# A minibinder for an FHA domain-containing protein of Triticum urartu

The surface this binder covers runs from a short, acidic helix across the face of several strands to a largely hydrophobic loop near the target's C-terminal end. The target is an FHA domain-containing protein from Triticum urartu, and the binder has 84 residues. All structures and binding outcomes here are computed predictions, and none comes from an experiment.

Target sequence: MSGMNAGMGSARGDQLDAGFAKLQGEDFQYIMQSYEIIVGRNSKKGNVDLDLSAVGGDRDVSRRHARIFYDFQHRSFALEVLGQHGCYVQRVLHRPGDDPVKLKSQDLIQIGQTQFYFLLPARPIFASFAGEETP

Starting binder: MKVKLSSGKELEVEELKNKKGKKGKLYSVEVDSEEDLGNLIVELDNGEEVLVLDLDEDIKATVFELKDPKTKKTKYSVVFYLKN

Co-folded model of the target and the binder:
Amino acid sequence: MSGMNAGMGSARGDQLDAGFAKLQGEDFQYIMQSYEIIVGRNSKKGNVDLDLSAVGGDRDVSRRHARIFYDFQHRSFALEVLGQHGCYVQRVLHRPGDDPVKLKSQDLIQIGQTQFYFLLPARPIFASFAGEETP
Amino acid sequence: MKVKLSSGKELEVEELKNKKGKKGKLYSVEVDSEEDLGNLIVELDNGEEVLVLDLDEDIKATVFELKDPKTKKTKYSVVFYLKN
């Protein structure tokens, strides 16, 4: 096993129904209801979790272009670049072979001509109720 | 079903694609403030009204925020799952 345990550690199936991460583009929303998704382009060889072919040109988006996943070792979401044309994260280009890029809420991701924000559940509701200060 | 604030203001609700095999439905609604989050009400098909952020067996919700870089205002996307 590649160092993964069960799900999101203590995550339960019903909590996963509303998702624990969201990808927000100009014309789409995608809710991550799994700890790993593949972003790319659907083809005759198979489908990916998030298909970007509807919004941009195919030549810049590989069939399997990026893997967005929860990294249990580092306890954070990360993006692994798979597609040869790379991914921008916060306007910095990353290429296949680079270490996975740690993702923070509101990071701007660009693949081909498609841009979207990576969003995590907001802490303000829990922080306000629990008395924690936000940065 | 309908979603509104406690003030009675009805909000637009978007149905989102759900993972295969799930029987319930996944929805998204936007609000403009943290105060509105606590006042967000869903009216179920049986007429019952429930606060979206209350946790129970039949309603699960996750809140996401996105700060608009132009206006610097934060919008809140509330994603929730309802069983049929």

In the starting model, the binder's sixth strand lies along target residues Leu119 to Ala122. Its second and third strands meet target Gln29 and Ile31, and the loop between them reaches Gln33. Its seventh strand faces target Asp17 and Ala18 in the helix.

Edits always name binder residues. Each variant is made from the running best and compared with it.

## 1. Leu55Tyr

Binder Leu55 sits in a loop and has no steady contact with the target. Introduce Leu55Tyr and what you get is an improvement in predicted binding.

The tyrosine finds no steady partner either, although binder Thr62 gains a hydrogen bond to target Gln15. The effect may be indirect, since the contacts at position 55 do not explain it. This variant becomes the running best.

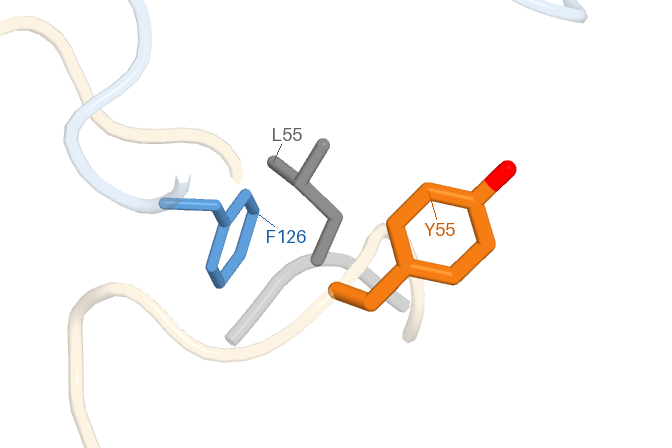
Leu55Tyr near target Phe126, with the old binder laid onto the new pose; in the close-ups the old side chain is gray, the new one orange and target residues blue. Here and below, any dashes link polar atoms that lie close in one sampled model; a bond that most other predictions lack is treated as absent in the text.

## 2. Glu34Met

Glu34, in the binder's first helix, makes no lasting contact with the target. The binder is changed by Glu34Met, and what follows for modelled binding is essentially no net effect.

Methionine also stays unengaged, which probably explains why trading a charge for a hydrophobic chain matters so little. The running best is unchanged.

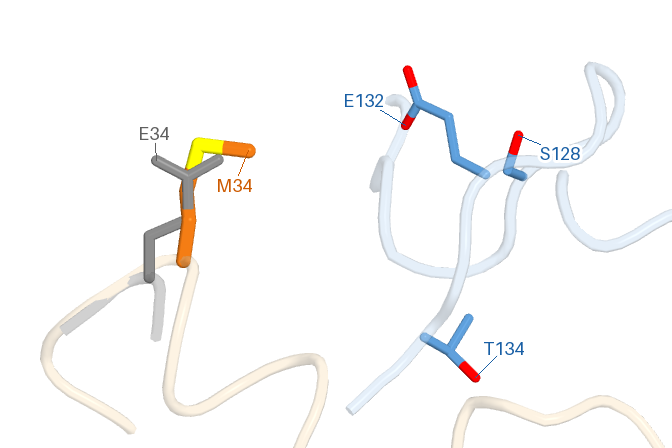
Glu34Met with target Ser128, Glu132 and Thr134.

## 3. Lys83Asp

Lys83, on the binder's seventh strand, forms a salt bridge with target Asp14. Predicted binding after Lys83Asp is about the same.

The reversed charge loses that bridge, while binder Lys60 gains one with target Asp17. One ion pair with the acidic helix may be compensating for the other. The edit is not kept.

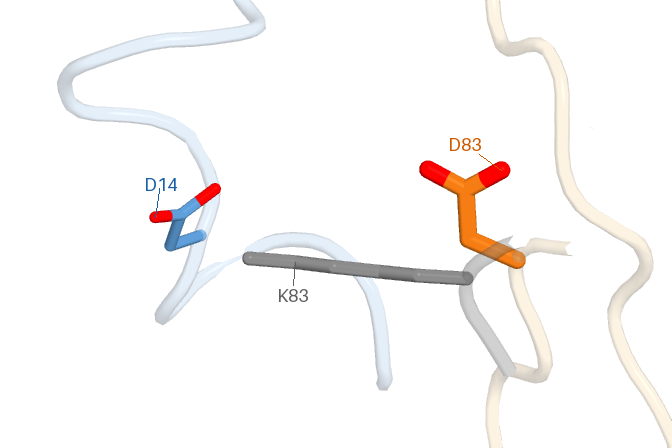
Lys83Asp with target Asp14.

## 4. Lys19Asp + Lys67Glu + Lys83Arg

Binder Lys19, in a loop, packs against target Gln33, bonds to it through the backbone and hydrogen-bonds to Ser34. Binder Lys67 makes a backbone hydrogen bond to target Gln106, and Lys83 pairs with target Asp14. Introduce these edits and the prediction is a decline in binding.

Both backbone bonds survive, and Asp19 trades target Ser34 for Tyr30. Arg83 has no stable partner, however, and binder Lys22 and Leu37 let go of target Asp17 and Ile125. Losing two salt bridges to the helix is a plausible cause, but no one edit can be blamed. The variant is set aside.

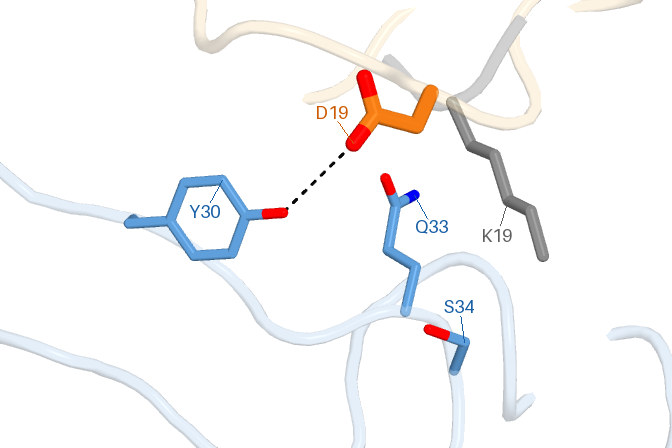
Lys19Asp with target Tyr30, Gln33 and Ser34.

## 5. Leu16Tyr + Leu53Gln + Leu66Arg + Tyr81Phe

Binder Leu16 rests on target Gln29 and Ile31, and Leu53 grazes target Ile125 and Phe126. On the sixth strand, Leu66 packs against target Gln106, Tyr117 and Leu119, while Tyr81 on the seventh lies against target Asp17. These changes are followed by a large impairment of computed binding.

The binder shifts on the target. Tyr16 hydrogen-bonds to target Gln29 but leaves Ile31, Arg66 retains only target Leu119, and Gln53 and Phe81 make no steady contact. Replacing three leucines with more polar residues probably costs too much hydrophobic packing. None of the edits is kept.

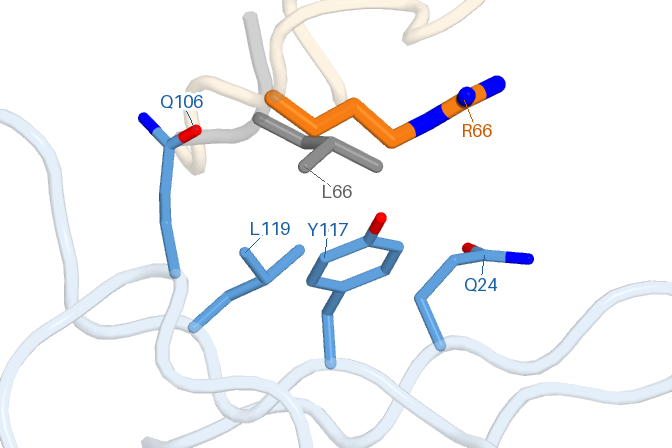
Leu66Arg with target Gln24, Gln106, Tyr117 and Leu119.

## 6. Glu15Arg + Lys19Asp + Ser28Val + Lys60Ser

Binder Glu15 has no steady partner, and Lys19 contacts target Gln33 and Ser34. On the third strand Ser28 hydrogen-bonds to target Gln29, and on the sixth Lys60 leans on target Asp14. Binding after these edits is predicted to be stronger.

Val28 now packs against target Gln29, and Asp19 keeps the backbone bond to target Gln33. Arg15 stays free, and Ser60 only brushes the helix. Binder Lys22 and Val79 gain packing on target Gln33 and Ala18, though Thr62 loses its bond to the Ala18 backbone.

Closer packing may account for the gain. Lys19Asp also appears in variant 4, so it does not decide the outcome alone. All four edits enter the running best.

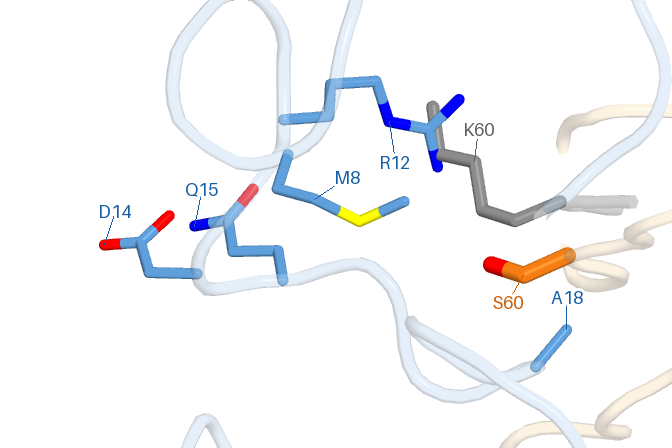
Lys60Ser with target Met8, Arg12, Asp14, Gln15 and Ala18.

## 7. Asn18Pro + Tyr81Phe + Lys83Arg

Binder Asn18 hydrogen-bonds from its loop to target Gln33, and Tyr81 packs on target Asp17 and Ala18. Lys83 has no steady contact in the current model. Introduce the three edits and modelled binding improves.

Pro18 gives up the hydrogen bond, and Phe81 stays against target Asp17. Arg83 forms a salt bridge with that aspartate, and binder Thr62 regains its bond to the target's Ala18 backbone.

A firmer hold on the helix is the likely reason, perhaps helped by proline stiffening the loop. Phe81 and Arg83 each appear in an earlier, weaker variant, so context seems to matter. All three edits are carried forward.

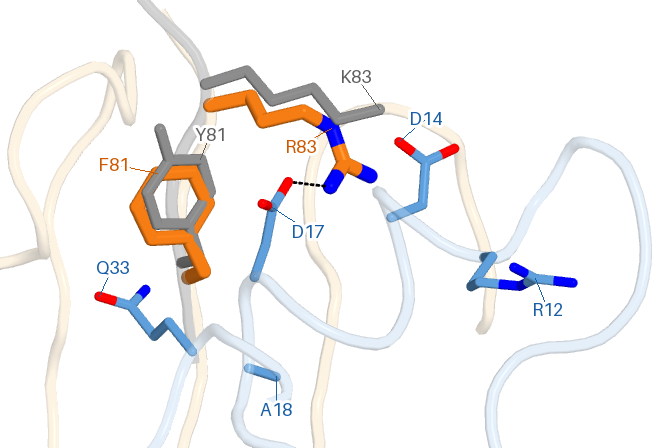
Tyr81Phe and Lys83Arg with target Arg12, Asp14, Asp17, Ala18 and Gln33.

## 8. Ser60Pro + Ser77Asp + Val79Thr + Phe80Ile

Binder Ser60 now hydrogen-bonds to the backbone of target Asp14. Along the seventh strand, Ser77 hydrogen-bonds to target Lys22, Val79 packs on target Ala18 and Ile31, and Phe80 grazes Ala18. With the binder changed at these sites, predicted binding is impaired.

Pro60 packs on the helix but cannot donate a hydrogen bond, and Ile80 makes no steady contact. Asp77 pairs with target Lys22, and Thr79 bonds to the target's Ala18 backbone, yet binder Glu30 and Thr62 lose their bonds to those same partners. The new polar groups appear to displace existing interactions, and binder Leu16 also leaves target Ile31. The running best stands.

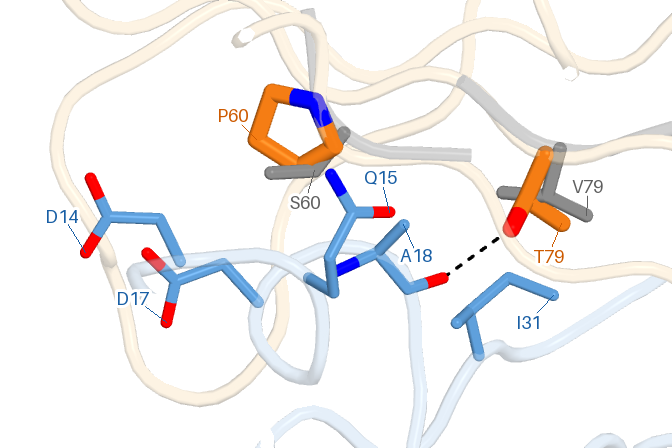
Ser60Pro and Val79Thr with target Asp14, Gln15, Asp17, Ala18 and Ile31.

## 9. Asp19Thr + Leu26Ile + Leu66Lys

Binder Asp19 holds target Gln33, Leu26 on the third strand packs against target Ile31, and Leu66 covers target Gln106, Tyr117 and Leu119. Computed binding after these edits is much weaker.

The binder repositions, Ile26 meets target Phe20 instead, and neither Thr19 nor Lys66 finds a steady partner. A charged lysine probably suits the Tyr117 and Leu119 patch poorly, although three contact sites are disturbed at once. The edits are dropped.

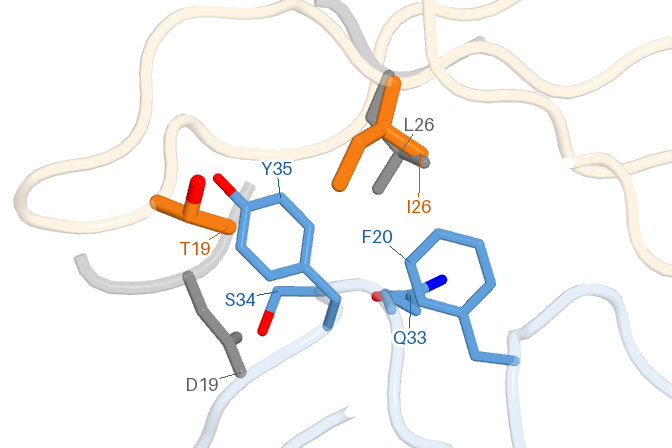
Leu26Ile and Asp19Thr with target Phe20, Gln33, Ser34 and Tyr35, the old binder laid onto the new pose.

## 10. Val28Glu + Ser60Ala + Pro69Glu

Binder Val28 packs on target Gln29, Ser60 bonds to the target's Asp14 backbone, and Pro69, in a loop, lightly touches target Tyr117. Introduce these edits and what you get is a predicted decline in binding.

Glu28 bonds to target Gln29 and pairs with target Lys22, but binder Glu30 loses its own bridge to that lysine. Glu69 hydrogen-bonds to target Tyr117, while binder Leu66 loses its packing on Tyr117 and Gln106. Ala60 has no hydroxyl to offer the helix. The added polar contacts seem not to repay these losses, and the variant is not adopted.

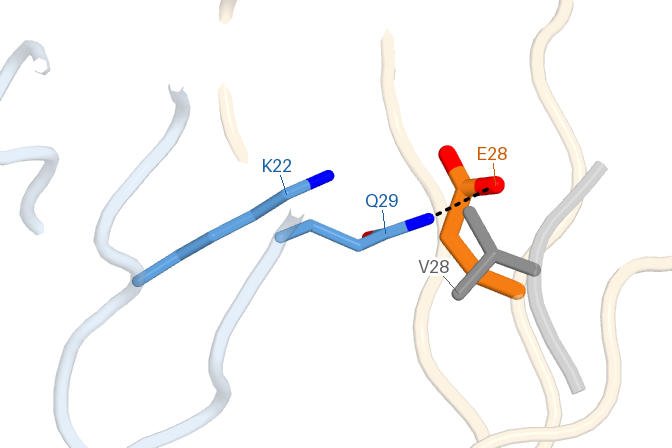
Val28Glu with target Lys22 and Gln29.

## 11. Leu66Ile + Ser77Asp + Phe80Tyr + Phe81Ala

Binder Leu66 spans target Gln106, Tyr117 and Leu119, and Ser77 bonds to target Lys22. Binder Phe80 skims target Ala18, and Phe81 rests on target Asp17. What follows these changes is a severe impairment of modelled binding.

In a shifted pose, Ile66 keeps only target Leu119, Tyr80 still skims Ala18, and Ala81 touches target Leu16 instead of Asp17. Asp77 again pairs with target Lys22 as binder Glu30 loses it. Leucine's shape may matter at position 66 as well as its hydrophobicity, but the missing ring at 81 could also contribute. Nothing is carried forward.

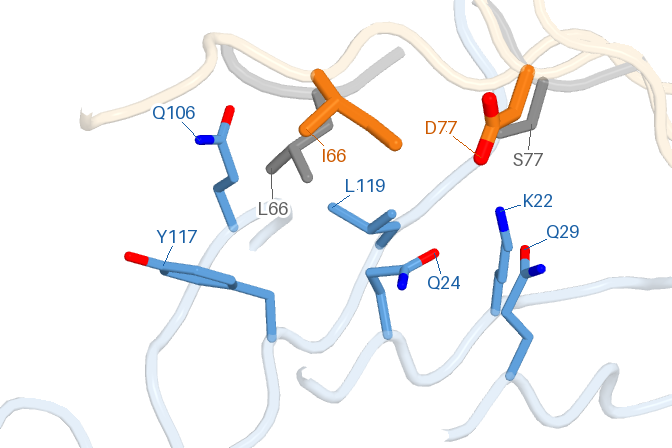
Leu66Ile and Ser77Asp with target Lys22, Gln24, Gln29, Gln106, Tyr117 and Leu119.

## 12. Leu26Asp

Binder Leu26 makes a hydrophobic contact with target Ile31. Binding after Leu26Asp is predicted to be far weaker.

Asp26 hydrogen-bonds to target Gln33 instead, and binder Thr62 loses both its packing and its bond at target Ala18. This single edit isolates the position. The likely cost is a carboxylate placed where Ile31 needs nonpolar cover. Leu26 stays.

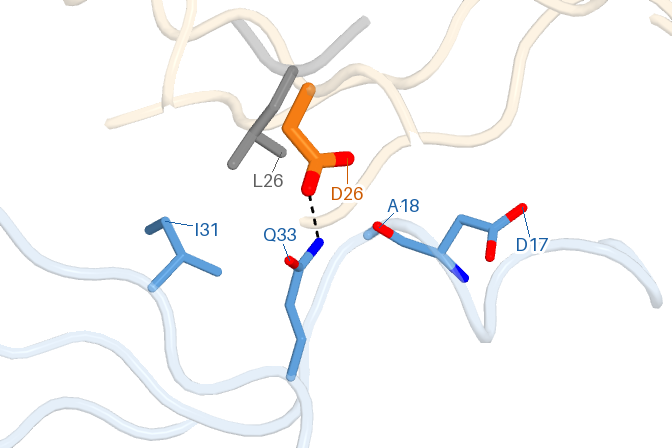
Leu26Asp with target Asp17, Ala18, Ile31 and Gln33.

## 13. Pro18Asn + Leu53Asp + Ser60Lys + Phe64Tyr

Binder Pro18 grazes target Gln33, Leu53 now packs on target Phe126, and Ser60 bonds to the target's Asp14 backbone. Phe64, on the sixth strand, nestles among target Ala21, Lys22, Leu119, Leu120 and Pro121. Introduce these edits and computed binding declines.

Tyr64 keeps the ring's partners and Asn18 still grazes target Gln33, but the pose moves. Asp53 leaves target Phe126, Lys60 loses the hydrogen bond, and binder Lys22 releases target Asp17 and Gln33. These losses around the edges seem a likelier cause than the tyrosine. The running best is retained.

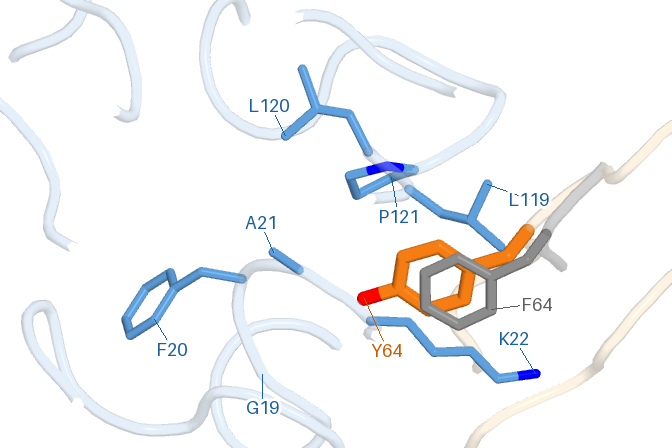
Phe64Tyr with target Gly19, Phe20, Ala21, Lys22 and Leu119 to Pro121.

## 14. Arg15Glu + Pro18Asn + Phe64Pro

Binder Arg15 has no steady partner, Pro18 is barely in reach of target Gln33, and Phe64 sits between target Ala21, Lys22 and Leu119 to Pro121. The binder is changed at all three sites, and predicted binding falls sharply.

The model gives no reliable placement, so new contacts cannot be read. Glu15 and Asn18 both occur in the starting binder, which makes Pro64 the main suspect. Proline removes the aromatic ring and probably distorts the strand beside Val63, whose backbone pairs with target Ala122. The variant is discarded.

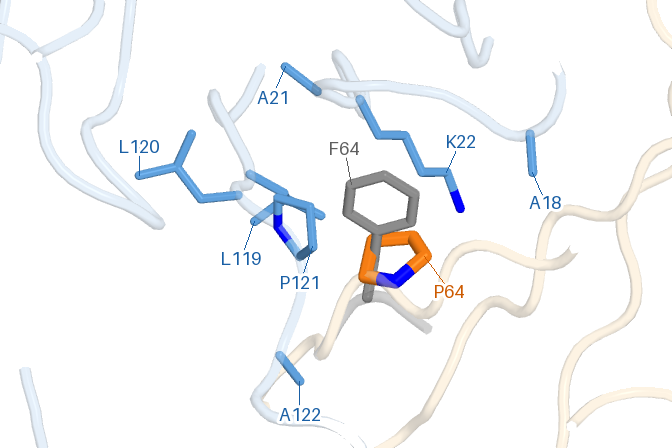
Phe64Pro laid onto the earlier design's pose, with target Ala18, Ala21, Lys22 and Leu119 to Ala122.

## 15. Lys22Arg + Glu34Phe + Leu37Arg + Ser77Thr

Binder Lys22, in a loop, pairs with target Asp17 and packs on Gln33. From the first helix, Glu34 now brushes target Ile125 and Leu37 packs against it. Binder Ser77 bonds to target Lys22. Modelled binding after these edits is much weaker.

Arg22 keeps target Gln33 but loses the salt bridge, and neither Phe34 nor Arg37 engages. Thr77 preserves its hydrogen bond. The pose shifts, binder Glu30 loses target Lys22, and binder Thr62 and Val79 lose contacts with target Ala18. Loosening at both the acidic helix and Ile125 may explain the drop. These edits are not kept.

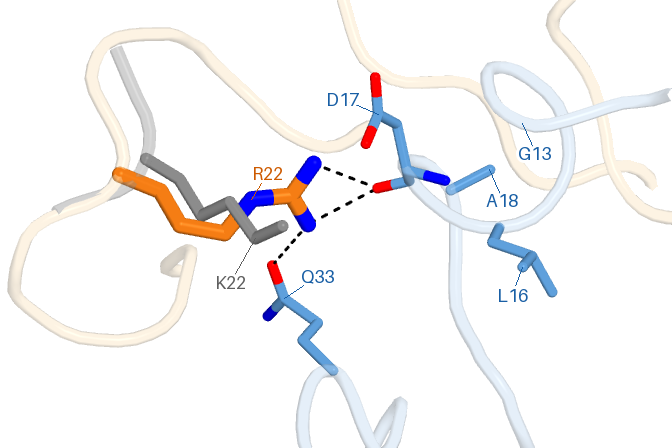
Lys22Arg with target Gly13, Leu16, Asp17, Ala18 and Gln33.

## 16. Asp19Arg + Glu65Arg + Leu66Lys + Phe81Tyr

Binder Asp19 contacts target Gln33, Glu65 packs on target Ala122, Leu66 covers the patch around target Tyr117, and Phe81 lies on target Asp17. Introduce these edits and the result is a steep decline in predicted binding.

Tyr81 keeps its contact, but the three new basic residues only skim the target from a shifted pose. The backbone bond to target Gln33 is gone, as is binder Glu30's salt bridge. Lost packing at position 66 is again a plausible contributor. The running best remains in place.

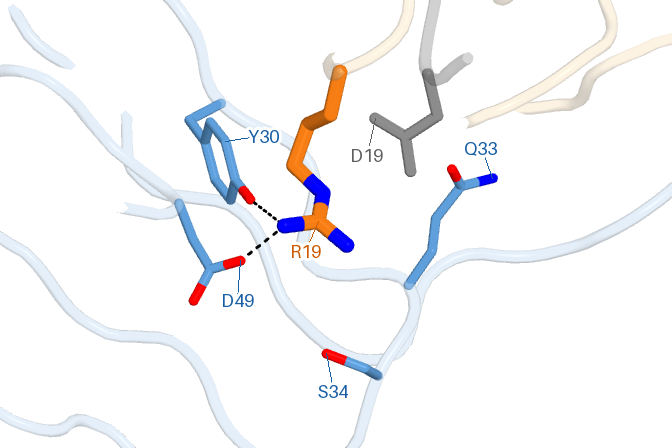
Asp19Arg with target Tyr30, Gln33, Ser34 and Asp49.

## 17. Leu37Asp

Leu37, in the binder's first helix, packs against target Ile125. The binder is changed by Leu37Asp, and computed binding is impaired.

Asp37 makes no steady contact, and a new hydrogen bond from binder Arg83 to the target's Asp14 backbone does not make up the difference. A short, charged side chain is presumably a poor partner for isoleucine. Leu37 stays.

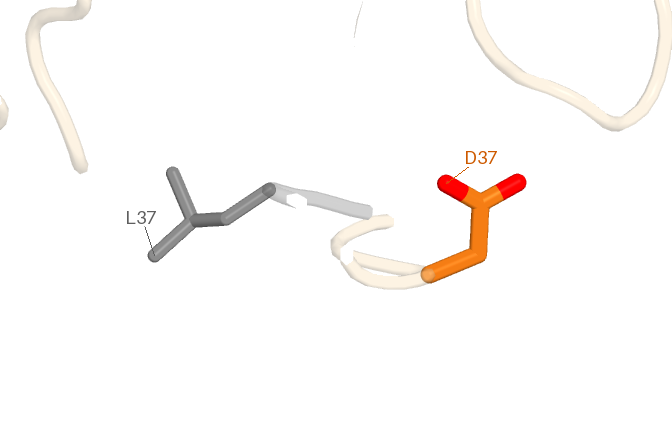
Leu37Asp with the old binder laid onto the new pose and no target residue near enough to draw.

## The best design

The best design is variant 7, which carries Glu15Arg + Asn18Pro + Lys19Asp + Ser28Val + Leu55Tyr + Lys60Ser + Tyr81Phe + Lys83Arg. It is predicted to bind far better than the starting binder, and its interface is modelled with confidence.

Final binder: MKVKLSSGKELEVERLKPDKGKKGKLYVVEVDSEEDLGNLIVELDNGEEVLVLDYDEDISATVFELKDPKTKKTKYSVVFFLRN

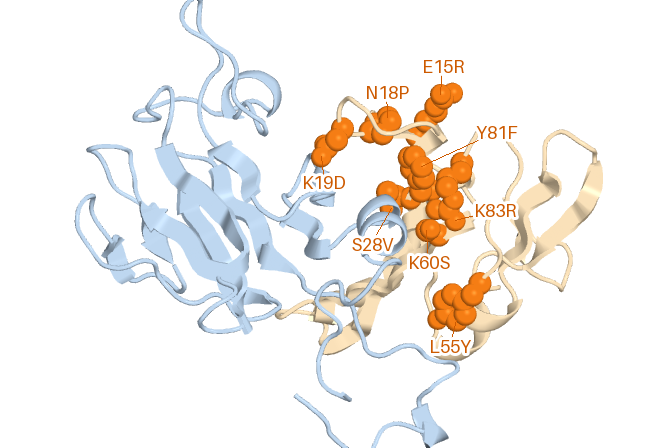
The whole final complex, with the target pale blue, the binder pale orange and the side chains that differ from the start shown as orange spheres.

## What this target wants

The predictions favor an intact sixth strand, with backbone bonds from binder Val63 to target Ala122 and from Lys67 to target Gln106. They favor an aromatic ring at binder position 64, against target Ala21 and Leu119 to Pro121, and leucine at 66, against target Tyr117 and Leu119. Every variant replacing Leu66 is predicted to bind much more weakly, though each also carries other edits.

Single edits give the clearest support to hydrophobic side chains at binder position 26, facing target Ile31, and at 37, facing target Ile125. Binder Leu16, Val28, Leu53 and Val79 extend this packing. Tyrosine is favored over leucine at 55, for reasons the contacts leave open.

At the acidic helix, the favored arrangement has binder Lys22 and Arg83 pairing with target Asp17, Phe81 packed against it, and the hydroxyls of Ser60 and Thr62 bonding to the target backbone. Binder Glu30 and Ser77 serve target Lys22, and the backbone at position 19 holds target Gln33.

The models argue against charges at the hydrophobic sites, proline at 64, and extra acids that compete for target Lys22. A new hydrogen bond or salt bridge rarely appears to pay when it displaces an existing contact.